A nanobody against a bacterial acyl carrier protein

The starting design is a 122-residue nanobody seated against a largely helical face of an acyl carrier protein from Pseudomonadota.

Target: MLRDLILDFLRQQPELDQQKLATPGVRMKELGLDSLGLVEMLFEVEDRYGFQIEEPMRYADMTLDEVVADLEKAVSARARGPAPEPGSGMADGRLPDASA

Starting binder: QVQLQESGGGLVQAGDSLRLSCTTSGSTDRFRLMGWFRQAPGEEREFGASISRSGSKMYADSVKGRFTISRDNAKNTVYLQMNSLKAEDTAVYYCAARDSLPRRDGPPSYYWGQGTQVTVSS

Backbone model:
Amino acid sequence: MLRDLILDFLRQQPELDQQKLATPGVRMKELGLDSLGLVEMLFEVEDRYGFQIEEPMRYADMTLDEVVADLEKAVSARARGPAPEPGSGMADGRLPDASA
Amino acid sequence: QVQLQESGGGLVQAGDSLRLSCTTSGSTDRFRLMGWFRQAPGEEREFGASISRSGSKMYADSVKGRFTISRDNAKNTVYLQMNSLKAEDTAVYYCAARDSLPRRDGPPSYYWGQGTQVTVSS
Repeated sequence: MLRDLILDFLRQQPELDQQKLATPGVRMKELGLDSLGLVEMLFEVEDRYGFQIEEPMRYADMTLDEVVADLEKAVSARARGPAPEPGSGMADGRLPDASA
Repeated sequence: QVQLQESGGGLVQAGDSLRLSCTTSGSTDRFRLMGWFRQAPGEEREFGASISRSGSKMYADSVKGRFTISRDNAKNTVYLQMNSLKAEDTAVYYCAARDSLPRRDGPPSYYWGQGTQVTVSS
């Protein structure tokens, strides 16, 4: 789900090396994703999951797997901690935006 | 074809505030995002703040809580309100925009302004 959102974004970026996207261990910056593209990707995640991403530039040095793992951790922490938006978990109640 | 023009830079004391403006030659709602980047002498250009077309905002940790990005579509302008300025905020500040043509195979266009100098004396 989160991985799919990120992959869909990356596949739509014409400046990225799409063959490197299939290669394990390639970092976001090595794909050709500049800081504007990275911020745009992170906005897509923020919009879907309703939380604020801290230190956005650190993701440039991460692989896709590391980005997904870190963002999934942040999503899980939101489900346990902050007051989630009411009703936002209607379609899939397992996700961190399930309201209390 | 799109032009971005920054203004509002200057020399200030630590603790002061400044407001930067970035005016576009086209409508601001055409861009997927607009943002402010800065470059200190001898350093690479670094991310400061951005605002998406929907109004979502993102900040670098170094400025979060002190800087606020905002947009006025009627004036085709994006603002950076910089409060509690520090000597390490001294840099040339650049406005940047990414075009909203993302679902085509055509390349995305990035636009950069010429920059405005902000100098913070301690």

Numbering runs sequentially along each chain and follows no antibody scheme. All structures and outcomes here are predictions, and none rests on measurement.

The binder's framework residues Phe37 and Phe47, with Leu33 of CDR1 and Ser52, Ser56 and Met58 of CDR2, cover a hydrophobic target patch that includes Leu36, Val39, Phe43 and Pro56. At its acidic rim, binder Arg32 and Arg98 form salt bridges, and binder Tyr110 hydrogen-bonds to target Asp34. Each mutant is made from the current lead, initially this design, and compared with it.

1. Following L33R + R103I, the complex shows impaired predicted binding. Binder Leu33 rests against target Leu36 and Glu40, while Arg103 has no lasting contact. The mutant cannot be placed reliably. A charge beside the hydrophobic patch may be costly, although the two mutations are not separated.

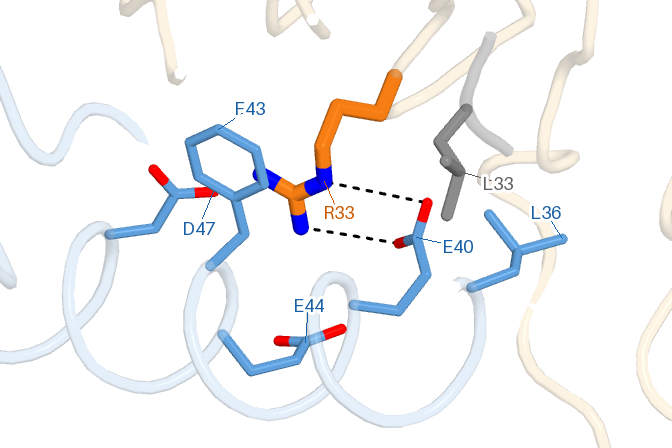
L33R near target Leu36, Glu40 and Phe43, with the old side chain gray, the new one orange and target residues blue. Each close-up shows one of several predicted models, with close polar atoms joined by dashes; the text follows the consensus of the predictions, so the two can differ.

2. Once S54D is introduced, the nanobody becomes a weaker binder in the prediction, with an uncertain pose. Binder Ser54 makes no regular contact but lies near target Asp47, so the added carboxylate probably meets repulsion.

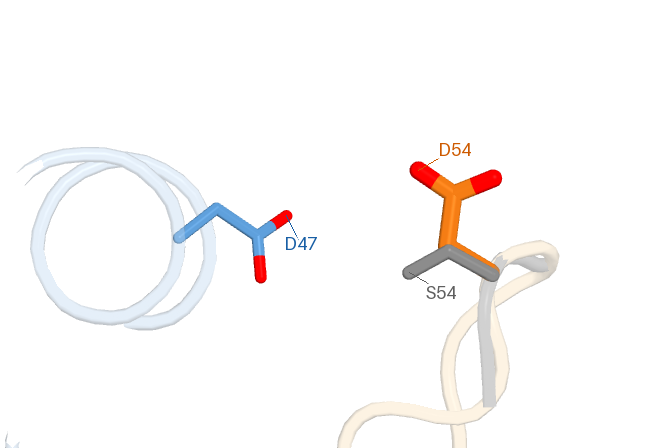
S54D near target Asp47, with the mutant laid onto the earlier pose.

3. With L33Q + A96D, predicted binding comes out weaker than for the current lead, and no dependable pose emerges. Binder Leu33 contacts target Leu36, and Ala96 of CDR3 grazes it. Both replacements bring polar groups toward this leucine, where shedding water would plausibly go uncompensated.

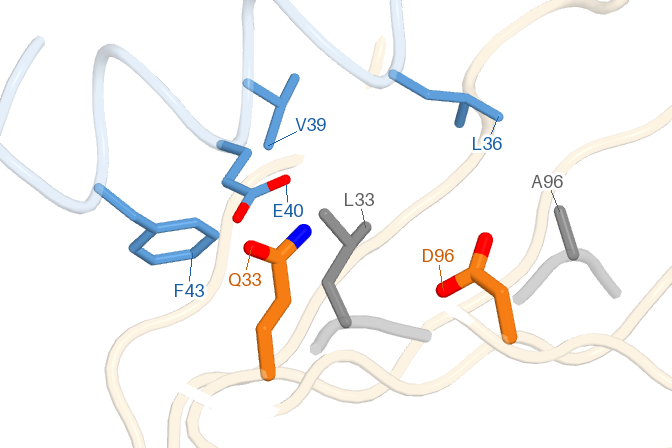
L33Q + A96D near target Leu36, Val39, Glu40 and Phe43.

4. Versus the current lead, S50T + P107F is predicted to bind about equally well. Binder Thr50 settles against target Val39 and Phe43, which serine only brushes, and Phe107 reaches target Pro14. The added contacts bring no evident benefit, and the lead stays.

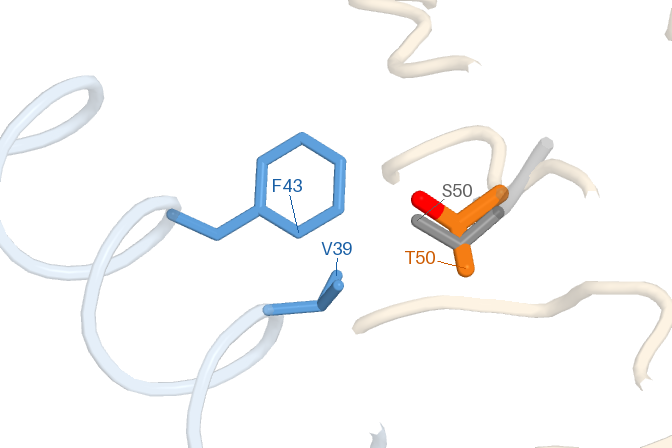
S50T beside target Val39 and Phe43.

5. It seems that Y110M is inconsequential for predicted binding, and it is not kept. Methionine retains the tyrosine's contact with target Leu36 but loses its hydrogen bond to Asp34, suggesting that the aromatic ring and its hydroxyl are dispensable.

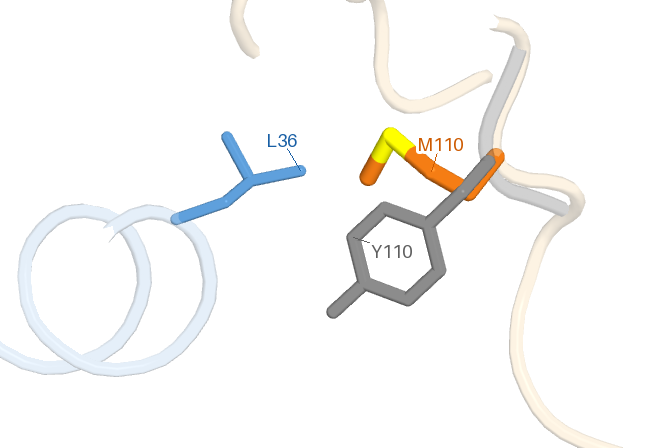
Y110M beside target Leu36, with the old binder laid onto the new pose.

6. Following S52I + P108G, computed binding is essentially unchanged, and so is the lead. Binder Ile52 lies against target Phe43, as serine does, while Gly108 gives up the proline's contact with target Pro14. Either both effects are small or they cancel.

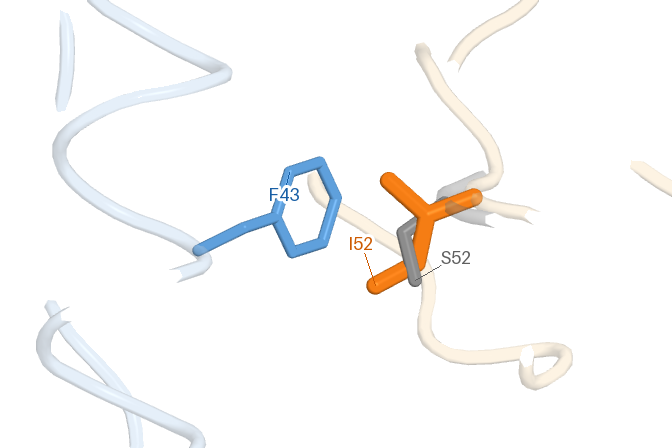
S52I beside target Phe43.

7. Once L33M + D105N is introduced, the nanobody is predicted to bind neither more tightly nor more weakly, so the lead stands. Binder Met33 keeps target Leu36 and trades Glu40 for Phe43, suggesting room for another nonpolar side chain. Neither residue at binder position 105 engages the target.

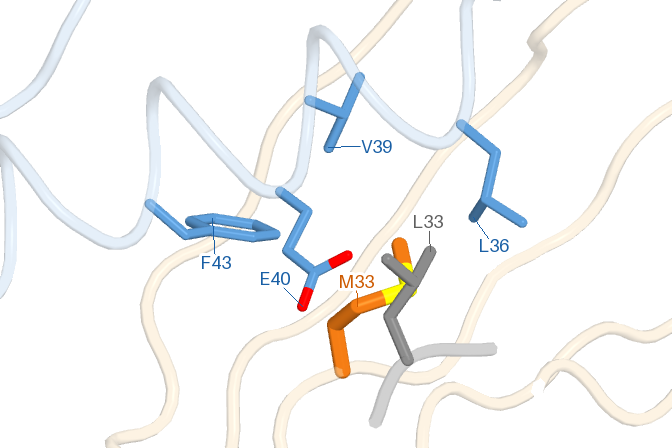
L33M among target Leu36, Val39, Glu40 and Phe43.

8. With S56Y, predicted binding comes out far weaker than for the current lead. Binder Ser56 sits against target Phe43, whereas the mutant has no trustworthy pose. A broad, rigid ring may fit poorly between Phe43 and the neighboring acidic residues.

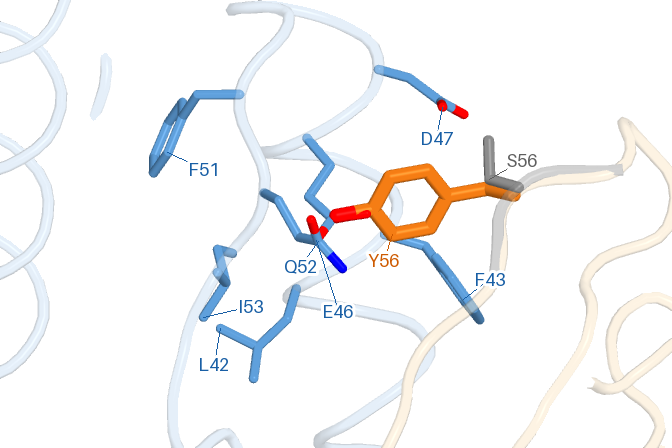
S56Y near target Phe43, Glu46 and Asp47, with the mutant laid onto the earlier pose.

9. Versus the current lead, L33V + S52N is predicted to bind better, and it becomes the lead. Binder Val33 keeps target Leu36 and Glu40 and adds Phe43, while Asn52 preserves the serine's contact with that ring. The compact valine may let the surfaces fit more closely, but either mutation could be responsible.

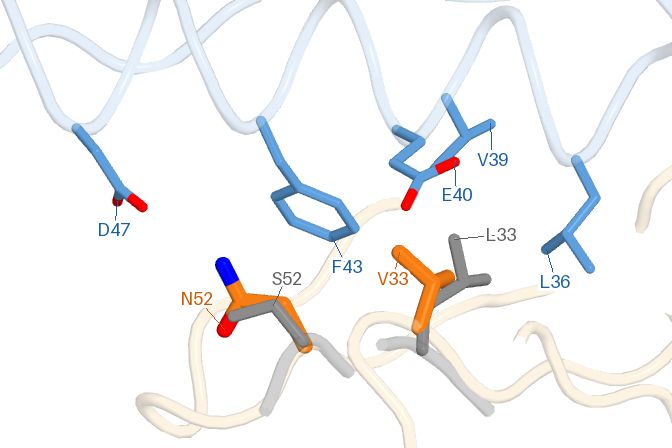
L33V + S52N near target Leu36, Glu40, Phe43 and Asp47.

10. It seems that S50K + I51F is highly unfavorable to predicted binding, leaving the pose unresolved. In the lead, binder Ser50 lies against target Phe43 and Ile51 only skims it. Lysine would push a charge into the hydrophobic patch, and phenylalanine may disturb the base of CDR2.

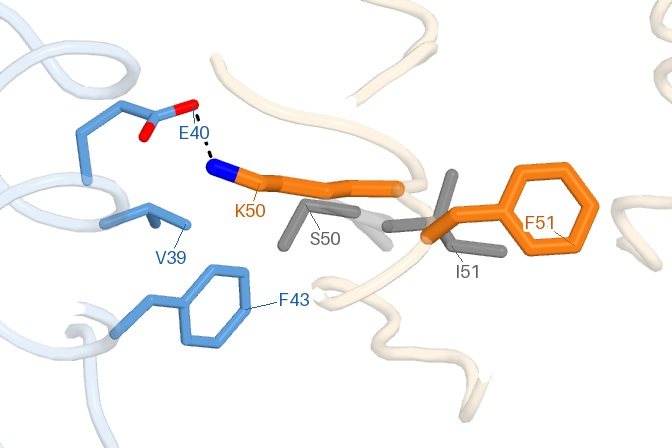
S50K + I51F near target Val39, Glu40 and Phe43.

11. Following Y110N, the complex shows improved predicted binding, and the mutation is carried forward. In the lead, binder Tyr110 now merely rests on target Asp34. Asparagine hydrogen-bonds to it and contacts Leu36. Binder Arg98 gains a salt bridge to Asp34, and Ala96 gains the Leu36 contact that Val33 loses. Since methionine made no difference in the earlier lead, a short polar side chain probably suits this acidic edge.

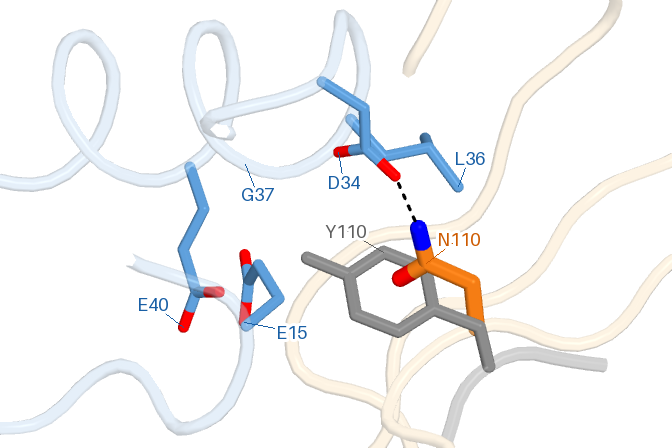
Y110N near target Glu15, Asp34 and Leu36.

12. Once V33G + L101V is introduced, the nanobody becomes a far weaker binder in the prediction. Glycine forfeits the valine's contacts with target Glu40 and Phe43, while binder position 101 has no steady contact before or after. A gap at position 33 is the likelier cause, though altered loop shape could contribute.

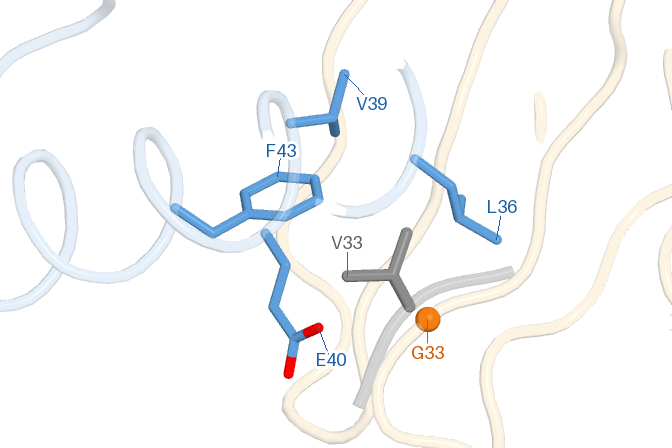
V33G near target Val39, Glu40 and Phe43.

13. With V33I + A97V, predicted binding comes out about equal to the current lead, which is retained. Binder Ile33 keeps target Glu40 and Phe43 and adds Val39, while position 97 remains marginal to target Leu36. Valine apparently fills position 33 well enough.

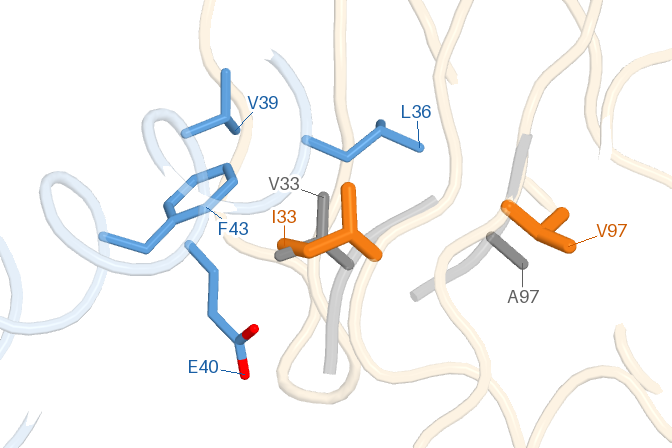
V33I + A97V near target Leu36, Val39, Glu40 and Phe43.

14. Versus the current lead, S50Y + K57F is predicted to bind worse. Binder Tyr50 extends beyond target Phe43 to Leu36 and Val39, Phe57 makes only glancing contacts, and binder Pro107 gains target Glu15. More contact need not mean better fit, and the tyrosine may crowd a space that serine suits.

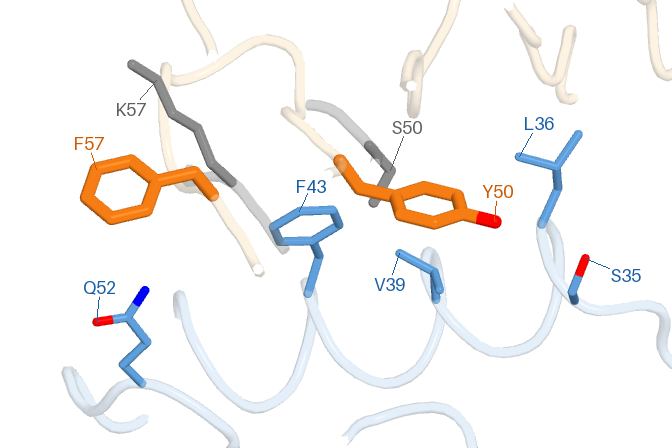
S50Y + K57F near target Leu36, Val39, Phe43 and Gln52.

15. It seems that K57T + M58L is favorable to predicted binding, and this mutant takes over as lead. Binder Lys57 hardly reaches target Phe43, whereas Thr57 hydrogen-bonds to target Gln52, partly through backbone atoms. Leu58 exchanges target Leu42 for Val39 while keeping Phe43, Glu46, Ile53 and Pro56. The pair plausibly combines a polar anchor with a snug hydrophobic fit.

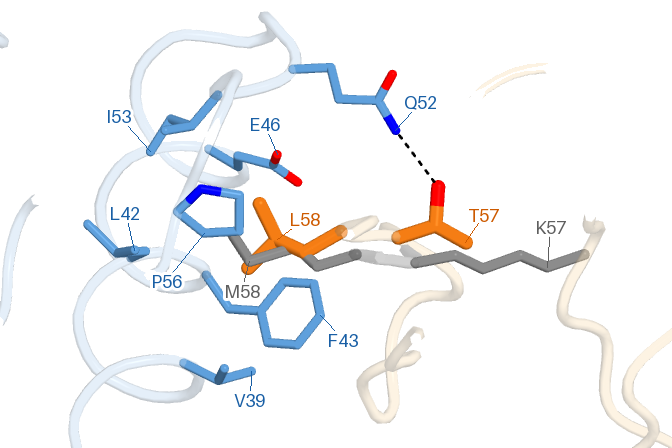
K57T + M58L near target Val39, Phe43, Gln52, Ile53 and Pro56.

16. Following R32K + L58I, the complex shows impaired predicted binding. Binder Lys32 preserves the salt bridge to target Glu40, but Ile58 loses Val39, Glu46 and Ile53 while picking up Leu42. Binder Thr57 also loses a hydrogen bond to target Gln52, and binder Lys64 its salt bridge to target Glu54. Branching nearer the backbone at position 58 may displace this whole stretch.

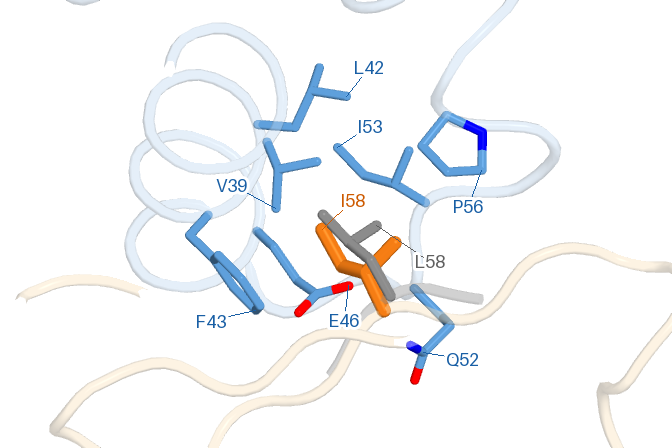
L58I near target Leu42, Phe43, Ile53 and Pro56.

17. Once T57I + L58F is introduced, the nanobody is predicted to become a much weaker binder. Binder Phe58 keeps the leucine's partners and adds target Leu42, but Ile57, which has no hydroxyl, loses the hydrogen bonds to target Gln52. That loss may explain the decline, with crowding by the ring also possible.

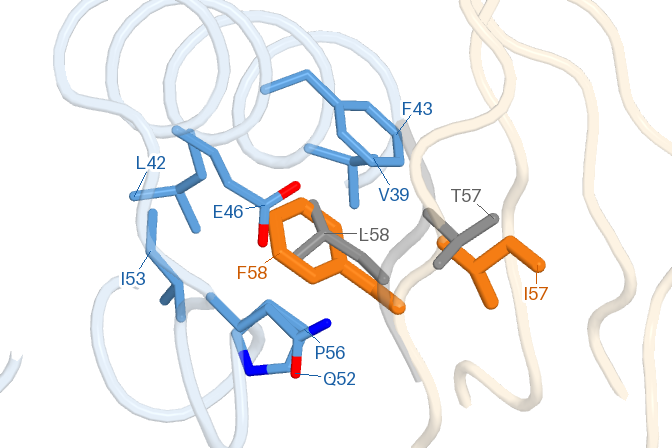
T57I + L58F near target Leu42, Phe43, Gln52 and Ile53.

18. With M34L + S56K, predicted binding comes out stronger than for the current lead, and both mutations are kept. Binder Lys56 replaces the serine's hydrogen bond to target Asp47 with a salt bridge and lies along Phe43 and Glu46. Unlike tyrosine, lysine offers a flexible stem and a complementary charge. Binder position 34 stays out of contact but could act indirectly, as binder Val33 gains target Val39 and binder Trp112 gains target Leu36.

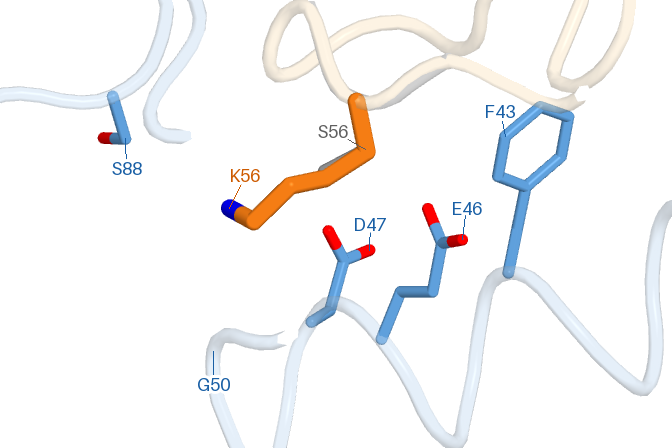
S56K near target Phe43, Glu46 and Asp47, with the old binder laid onto the new pose.

19. Versus the current lead, S50M + S100N is predicted to bind worse and is set aside. Binder Met50 spreads from target Phe43 to Leu36 and Val39, while Asn100 loses the serine's hydrogen bond to target Glu40. Either the added bulk or the lost bond could account for this.

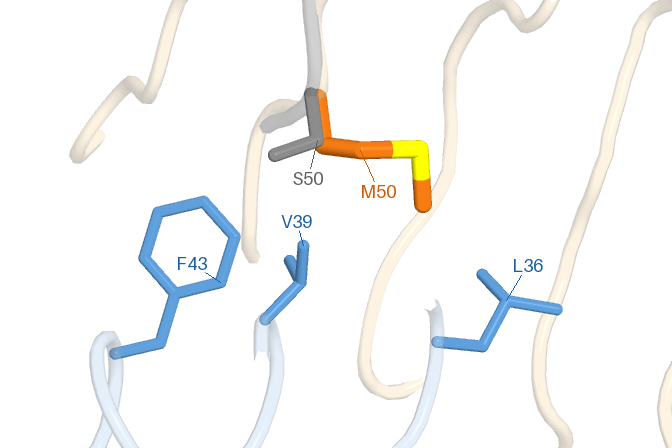
S50M beside target Leu36, Val39 and Phe43.

The best design is mutant 18, which carries L33V + M34L + S52N + S56K + K57T + M58L + Y110N. It has a confidently modelled interface and is predicted to bind far better than the starting design.

Final binder: QVQLQESGGGLVQAGDSLRLSCTTSGSTDRFRVLGWFRQAPGEEREFGASINRSGKTLYADSVKGRFTISRDNAKNTVYLQMNSLKAEDTAVYYCAARDSLPRRDGPPSNYWGQGTQVTVSS

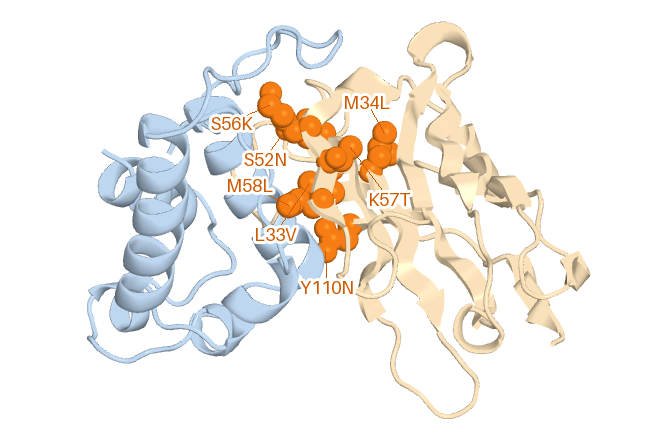
The final complex, with the target pale blue, the binder pale orange and side chains that differ from the start as orange spheres.

For this target, the predictions favor closely fitted nonpolar side chains over Leu36, Val39, Phe43 and Pro56. The binder supplies Phe37 and Phe47, valine or isoleucine at position 33, and leucine at 58, with small residues at 50 and 96.

Around that patch, they favor positive charges and short hydrogen-bonding groups. Binder Arg98 pairs with target Glu15, Asp34 and Glu40, and binder Asn110 and Ser100 bond to Asp34 and Glu40, respectively. Binder Asn52, Ser54 and Lys56 converge on target Asp47, while binder Thr57 holds target Gln52 and binder Lys64 meets target Glu54.

The predictions disfavor an acid at binder position 54 and tyrosine at 56. With less certainty, because these mutations come in pairs, they also argue against polar residues or glycine at 33, large residues at 50, an acid at 96, nonpolar residues at 57, and isoleucine or phenylalanine at 58.